# Mutations in a minibinder against the hydrogenase assembly protein HypC

Target, bacterial HypC: MCIGFPGRVIAVDDAGATVDQDGRVRRASTLLIPDITPGDHVYVAAGTIVERIDPAEAELIRATLLAAIALEQAEAETAAGSGGLA

Starting binder, 66 residues: SPEEEREIRRLFEKLARAFEENRRKLGGEPGRRALKVLYIIFMSLARKRGLSEELARRVFEEYLRA

The site lay mainly along a helical stretch of the target, from Ala56 to Glu75, where leucines, alanines, Ile61 and Thr64 formed a largely nonpolar surface bordered by glutamates. Target Tyr43 and Glu51, both in strands, extended it. The binder met this site with helices 1 and 2, which were joined by a short loop.

None of these binders was made or assayed, and all structures and outcomes were computed. Each trial compared one mutation with the reference, meaning the best design up to that point, initially the starting binder.

## Trial 1: Arg23Ile

Binder Arg23, in helix 1, rested against target Leu60. Its mutation to isoleucine was flagged in the prediction as probably giving looser binding than the reference. The variant could not be placed reliably on the target. A short, branched side chain may have reached Leu60 less well than the long arginine.

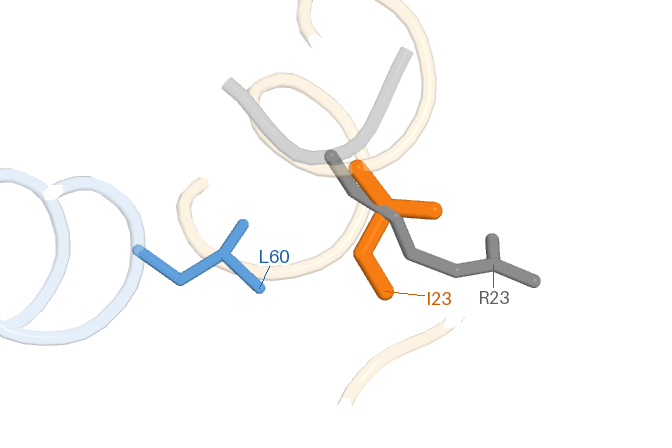
Arg23Ile beside target Leu60, with the old side chain in gray, the new one in orange and the target's residues in blue. Throughout, dashed lines are the polar contacts of just the one model drawn; the discussion ignores those that don't recur across predictions.

## Trial 2: Gly31Arg

Gly31, in the binder's loop, only grazed target Glu57. Carrying arginine there, the binder was predicted to be about as strong as the reference. Arg31 lay against Glu57 but formed no salt bridge, which may explain why the opposite charges brought no benefit. The mutation was not kept.

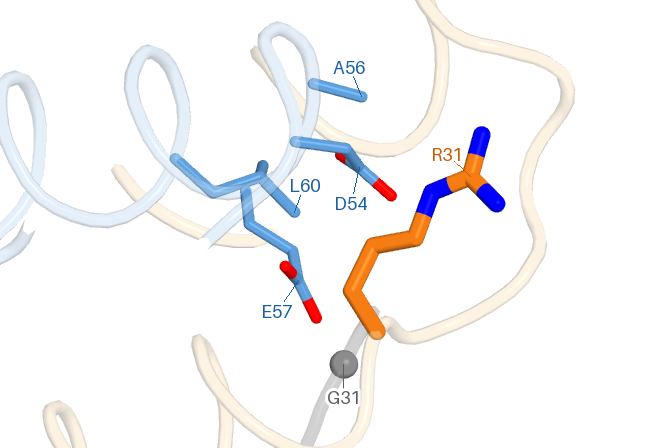
Gly31Arg with target Asp54, Ala56, Glu57 and Leu60.

## Trial 3: Arg23Met

Methionine replaced binder Arg23, the helix 1 neighbor of target Leu60. Once this mutation was made, the binder was expected to grip more loosely than the reference. No dependable pose emerged. Since neither isoleucine nor the flexible methionine appeared to stand in for arginine, its charge or full length may have mattered beyond the nonpolar contact.

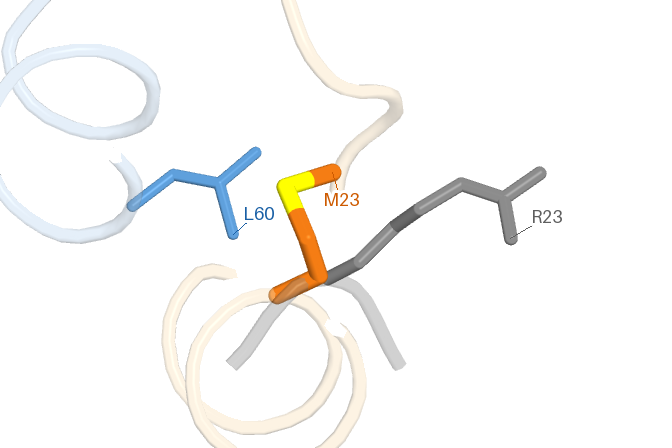
Arg23Met near target Leu60, with the variant overlaid on the earlier design's pose.

## Trial 4: Asn22Asp

Binder Asn22, in helix 1, contacted target Ala63. Changing it to aspartate was computed to be unfavorable for binding, and the variant's position on the target was uncertain. Aspartate is close to asparagine in shape, so the likely cost was a negative charge near an already acidic target helix.

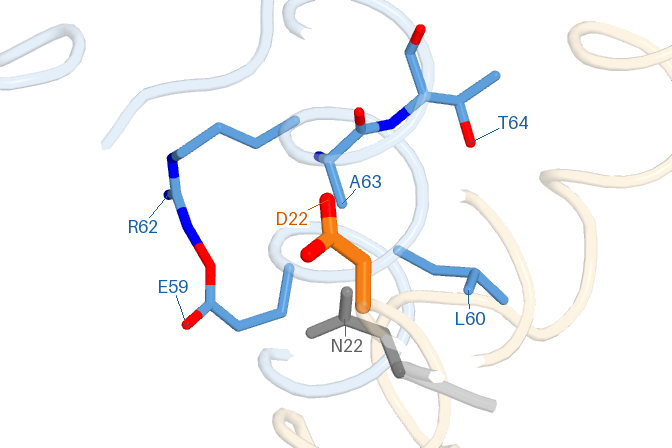
Asn22Asp overlaid on the earlier design's pose, with target Glu59, Leu60, Arg62, Ala63 and Thr64.

## Trial 5: Leu15Val

Binder Leu15, in helix 1, sat against target Ala68 and Leu71. The valine variant was predicted to bind about as tightly as the reference. Val15 only brushed target Thr64 and Ala68, and the binder shifted. Binder Lys14 and Arg33 gained salt bridges to target Glu75 and Asp54, respectively, and binder Asn22 gained a hydrogen bond to Thr64. These may have offset packing lost at target Leu71, Ala56 and Glu57. Leucine was retained.

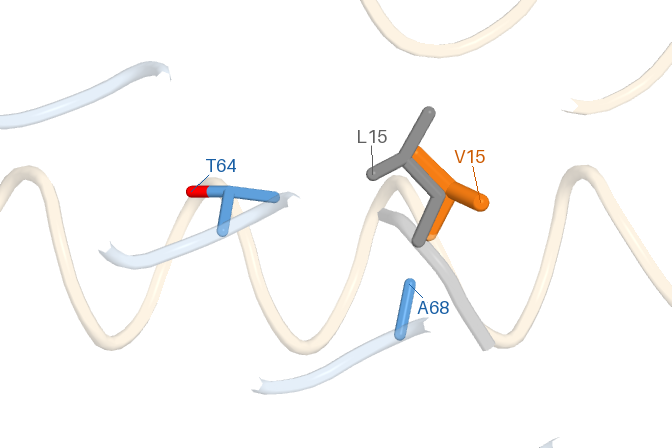
Leu15Val with target Thr64 and Ala68, the old binder overlaid on the new pose.

## Trial 6: Gly31Asn

Asparagine replaced Gly31, the binder loop residue in marginal contact with target Glu57. The computed verdict was a loss of affinity, and the complex had no well-defined arrangement. The contacts did not explain this, and size alone was an unlikely cause because the larger arginine had been tolerated.

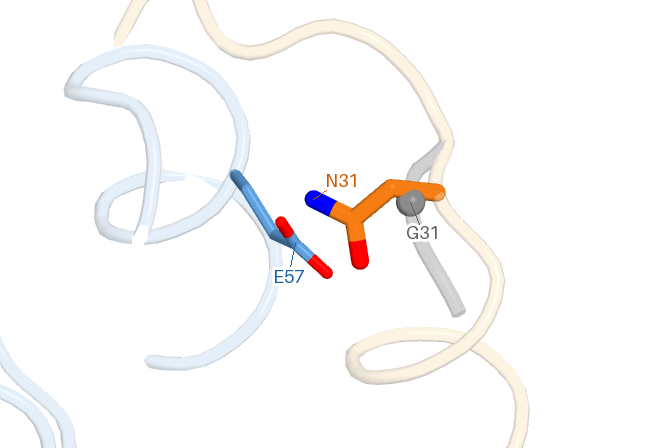
Gly31Asn near target Glu57, with the variant overlaid on the earlier design's pose.

## Trial 7: Ala34Arg

Binder Ala34, in helix 2, nestled against target Glu57 and Leu60 and made a backbone hydrogen bond to Glu57. The prediction flagged Ala34Arg as binding more loosely than the reference. Its contacts could not be assigned with confidence. The chains probably approached too closely here to admit arginine, despite the nearby negative charge.

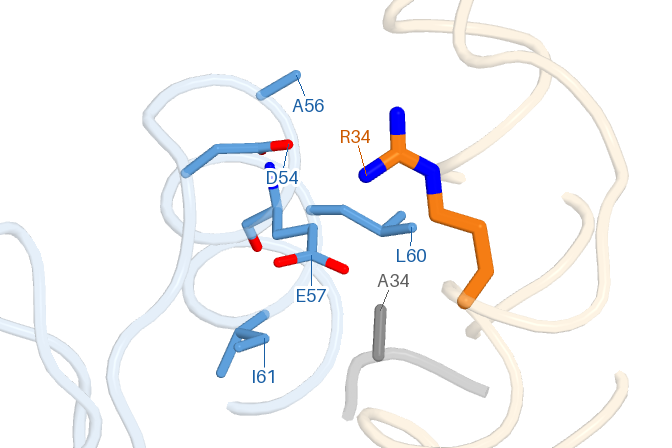
Ala34Arg with target Asp54, Ala56, Glu57, Leu60 and Ile61.

## Trial 8: Phe19Ile

Binder Phe19, in helix 1, covered target Leu60 and Thr64. With isoleucine in its place, the binder was predicted to be weaker than the reference. It adopted no reliable pose. The broad aromatic ring may have been needed to span two target residues a helical turn apart.

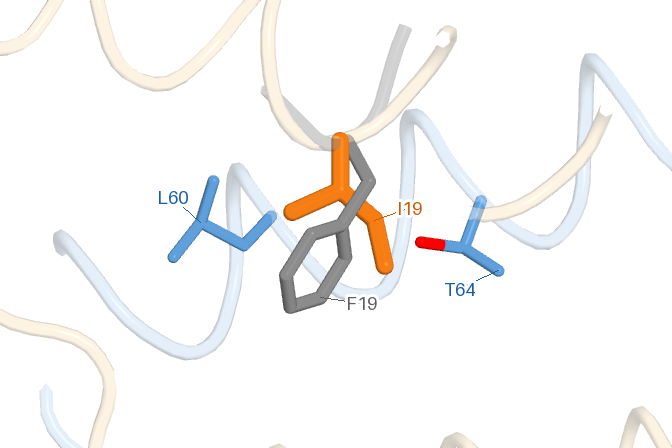
Phe19Ile with target Leu60 and Thr64.

## Trial 9: Leu38Met

Binder Leu38, in helix 2, lightly touched target Thr64. Once it became methionine, the binder was expected to hold the target more loosely than the reference did. The binding geometry was unresolved. So slight a contact explained little, although leucine may have helped to brace the binder's own helices.

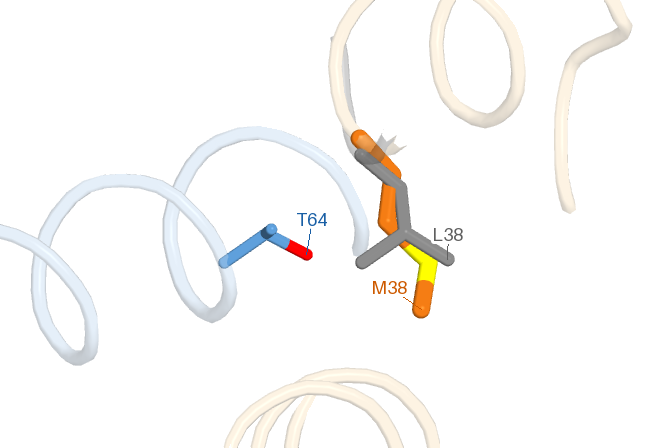
Leu38Met near target Thr64, with the variant overlaid on the earlier design's pose.

## Trial 10: Ala34Glu

Glutamate replaced binder Ala34, in helix 2 against target Glu57 and Leu60. The modelled effect on binding was unfavorable, and no trustworthy placement was found. Repulsion from Glu57 may have contributed, but losses with both arginine and glutamate pointed to limited room as the shared cause.

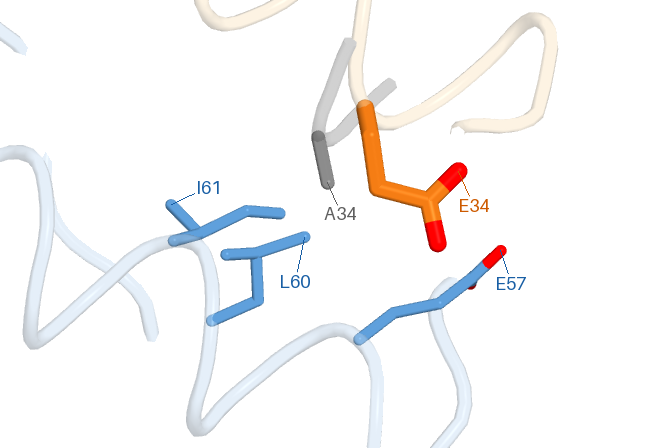
Ala34Glu with target Glu57, Leu60 and Ile61.

## Trial 11: Lys48Tyr

Binder Lys48, late in helix 2, made glancing contact with target Glu72. The complex with the tyrosine variant was computed to be about as tight as that of the reference. Its geometry was uncertain, so the contacts could not account for this tolerance. Lysine was retained.

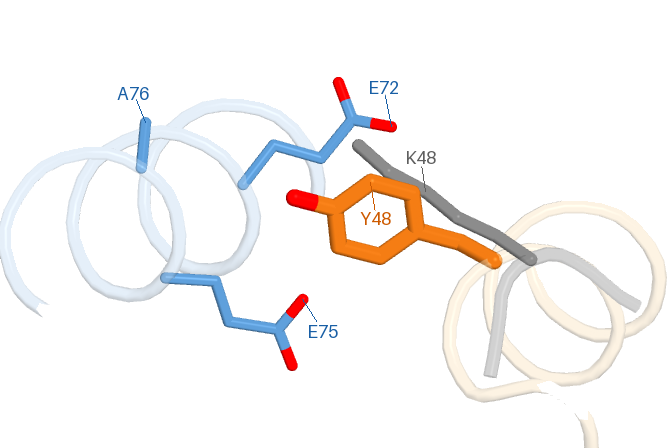
Lys48Tyr overlaid on the earlier design's pose, with target Glu72, Glu75 and Ala76.

## Trial 12: Ile40Glu

Binder Ile40, in helix 2, had no consistent contact with the target and was changed to glutamate. The verdict was a large gain in predicted affinity. Glu40 just reached target Ile3, too little contact to explain the effect. Removing an exposed nonpolar side chain, or placing a negative charge near the target's amino terminus, may have helped. The Ile40Glu variant became the reference.

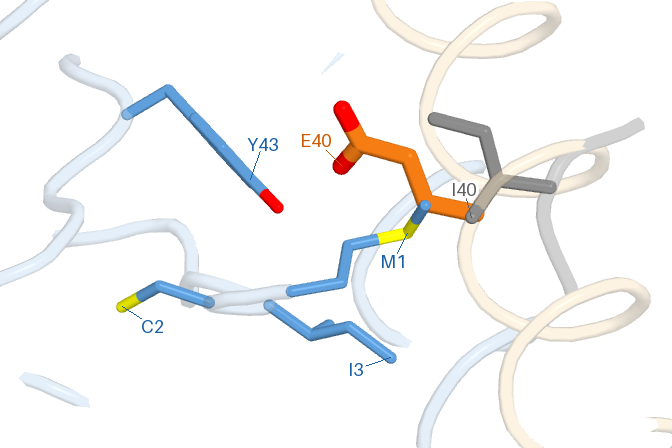
Ile40Glu with target Met1, Cys2, Ile3 and Tyr43.

## Trial 13: Val37Phe

Binder Val37, in helix 2, fitted among target Tyr43, Ile61 and Leu65. Val37Phe was flagged as looser than the reference in predicted binding. The ring kept Tyr43 and Ile61 but traded Leu65 for target Glu51. Binder Arg33 gained a salt bridge to target Glu57, while binder Phe19, Leu26 and Arg33 lost packing against target Thr64, Glu59 and Tyr43, respectively. The ring was probably too bulky to fit without disturbing its surroundings.

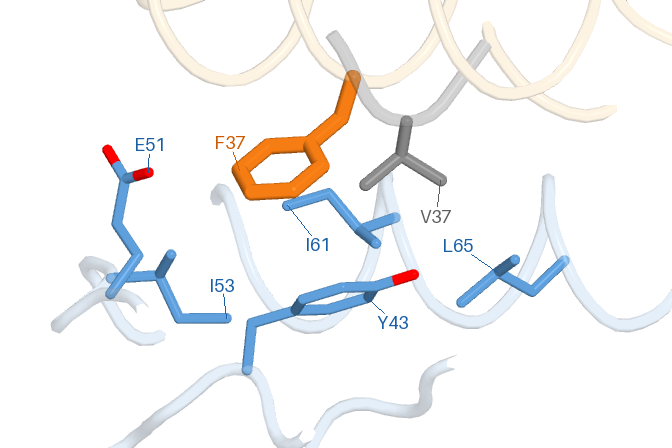
Val37Phe with target Tyr43, Glu51, Ile53, Ile61 and Leu65.

## Trial 14: Lys48Arg

In the current reference, binder Lys48 formed a salt bridge from helix 2 to target Glu72. Carrying arginine instead, the binder was essentially no different in predicted strength. Arg48 made the same bridge, suggesting that either cation could serve. The reference was unchanged.

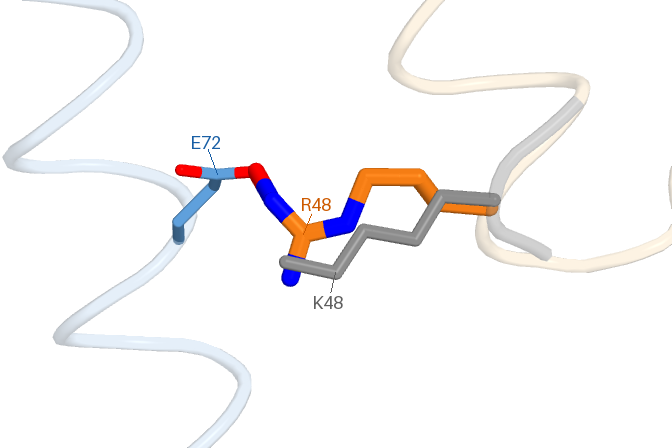
Lys48Arg with target Glu72.

## Trial 15: Val37Ile

Isoleucine added one carbon to binder Val37, where helix 2 met target Tyr43, Ile61 and Leu65. With this mutation made, the binder was expected to grip far more loosely than the reference. It could not be positioned reliably. Together with Val37Phe, this suggested a pocket closely matched to valine, with shape mattering as well as volume, since the smaller addition cost more.

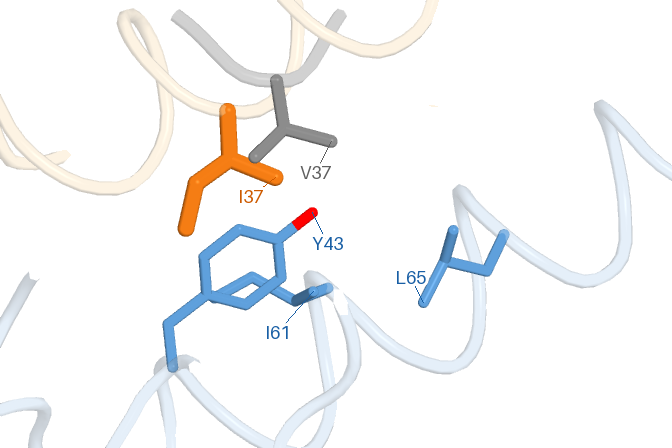
Val37Ile with target Tyr43, Ile61 and Leu65.

## Trial 16: Ile41Ala

Binder Ile41, in helix 2, pressed against target Thr64, Leu65 and Ala68. Trimming it to alanine was predicted to be strongly favorable for binding. Ala41 only skimmed target Ile3 and Ala68, but binder Leu45 gained packing against Ala68, as did binder Lys48 against target Glu72. Isoleucine may have acted as a wedge whose removal let the helix settle. Ile41Ala joined Ile40Glu in the reference.

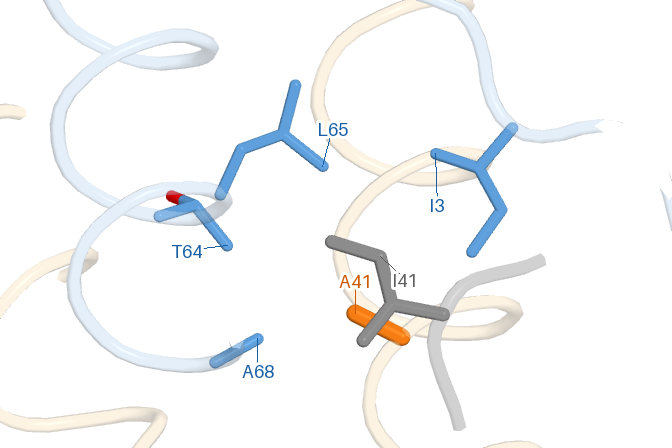
Ile41Ala with target Ile3, Thr64, Leu65 and Ala68.

## Trial 17: Arg32Ser

Binder Arg32, at the start of helix 2, had faint contact with target Glu57 and was replaced by serine. The computed verdict was neutral. Ser32 touched Glu57 just as lightly, suggesting that this side chain contributed little to the interface. Arginine was retained.

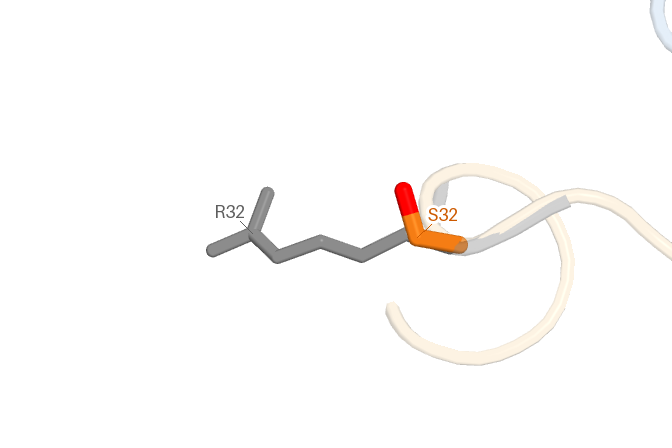
Arg32Ser, with no target residue near enough to be drawn.

## Trial 18: Gly28Ile

Gly28, in the binder's loop, made no persistent contact with the target. The prediction flagged Gly28Ile as binding more tightly than the reference. Ile28 lay against target Ala56 and Leu60, probably burying more nonpolar surface at the start of the target helix. The mutation was carried forward.

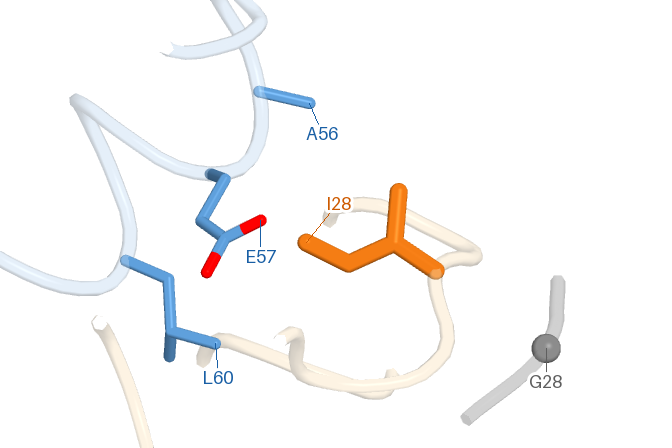
Gly28Ile with target Ala56, Glu57 and Leu60, the old binder overlaid on the new pose.

## Gly28Ile+Ile40Glu+Ile41Ala

The best design carried Gly28Ile+Ile40Glu+Ile41Ala. It was predicted to bind far better than the starting binder, and its interface was modelled with confidence.

Final sequence: SPEEEREIRRLFEKLARAFEENRRKLGIEPGRRALKVLYEAFMSLARKRGLSEELARRVFEEYLRA

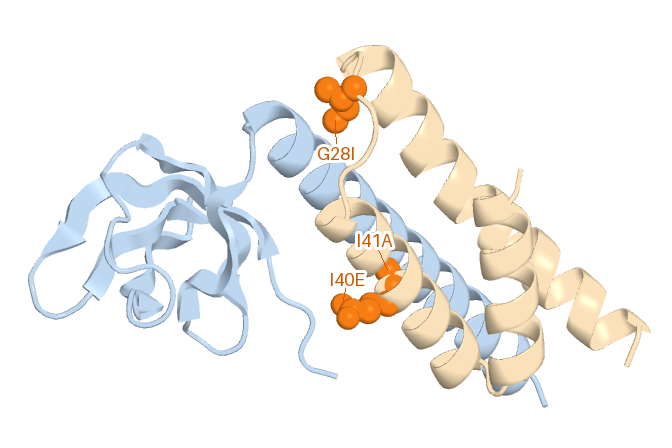
The whole final complex, with the target in pale blue, the binder in pale orange and side chains that differ from the start as orange spheres.

## What the predictions favored against HypC

The predictions favored a closely fitted nonpolar face along the target helix. Binder Phe19 supplied an aromatic ring over target Leu60 and Thr64, and binder Val37 fitted against target Tyr43, Ile61 and Leu65. Binder leucines 15, 26, 38 and 45 lined this face, and Ile28 extended it. Alanine was preferred at binder positions 34 and 41, and glutamate over isoleucine at position 40, beside target Ile3.

Around this core, binder Arg33, Lys48 and Arg49 formed salt bridges with target Glu51, Glu72 and Glu75, respectively, although no trial showed these to be essential. Binder positions 15, 32 and 48 tolerated the replacements tried.

The predictions argued against enlarging binder Ala34 or Val37, putting a negative charge at position 22, or exchanging Arg23 for a nonpolar residue. Isoleucine at 19, asparagine at 31 and methionine at 38 were also disfavored. Overall, they favored small side chains where helix 2 lay closest to the target, and added nonpolar bulk where the loop could reach target Ala56 and Leu60.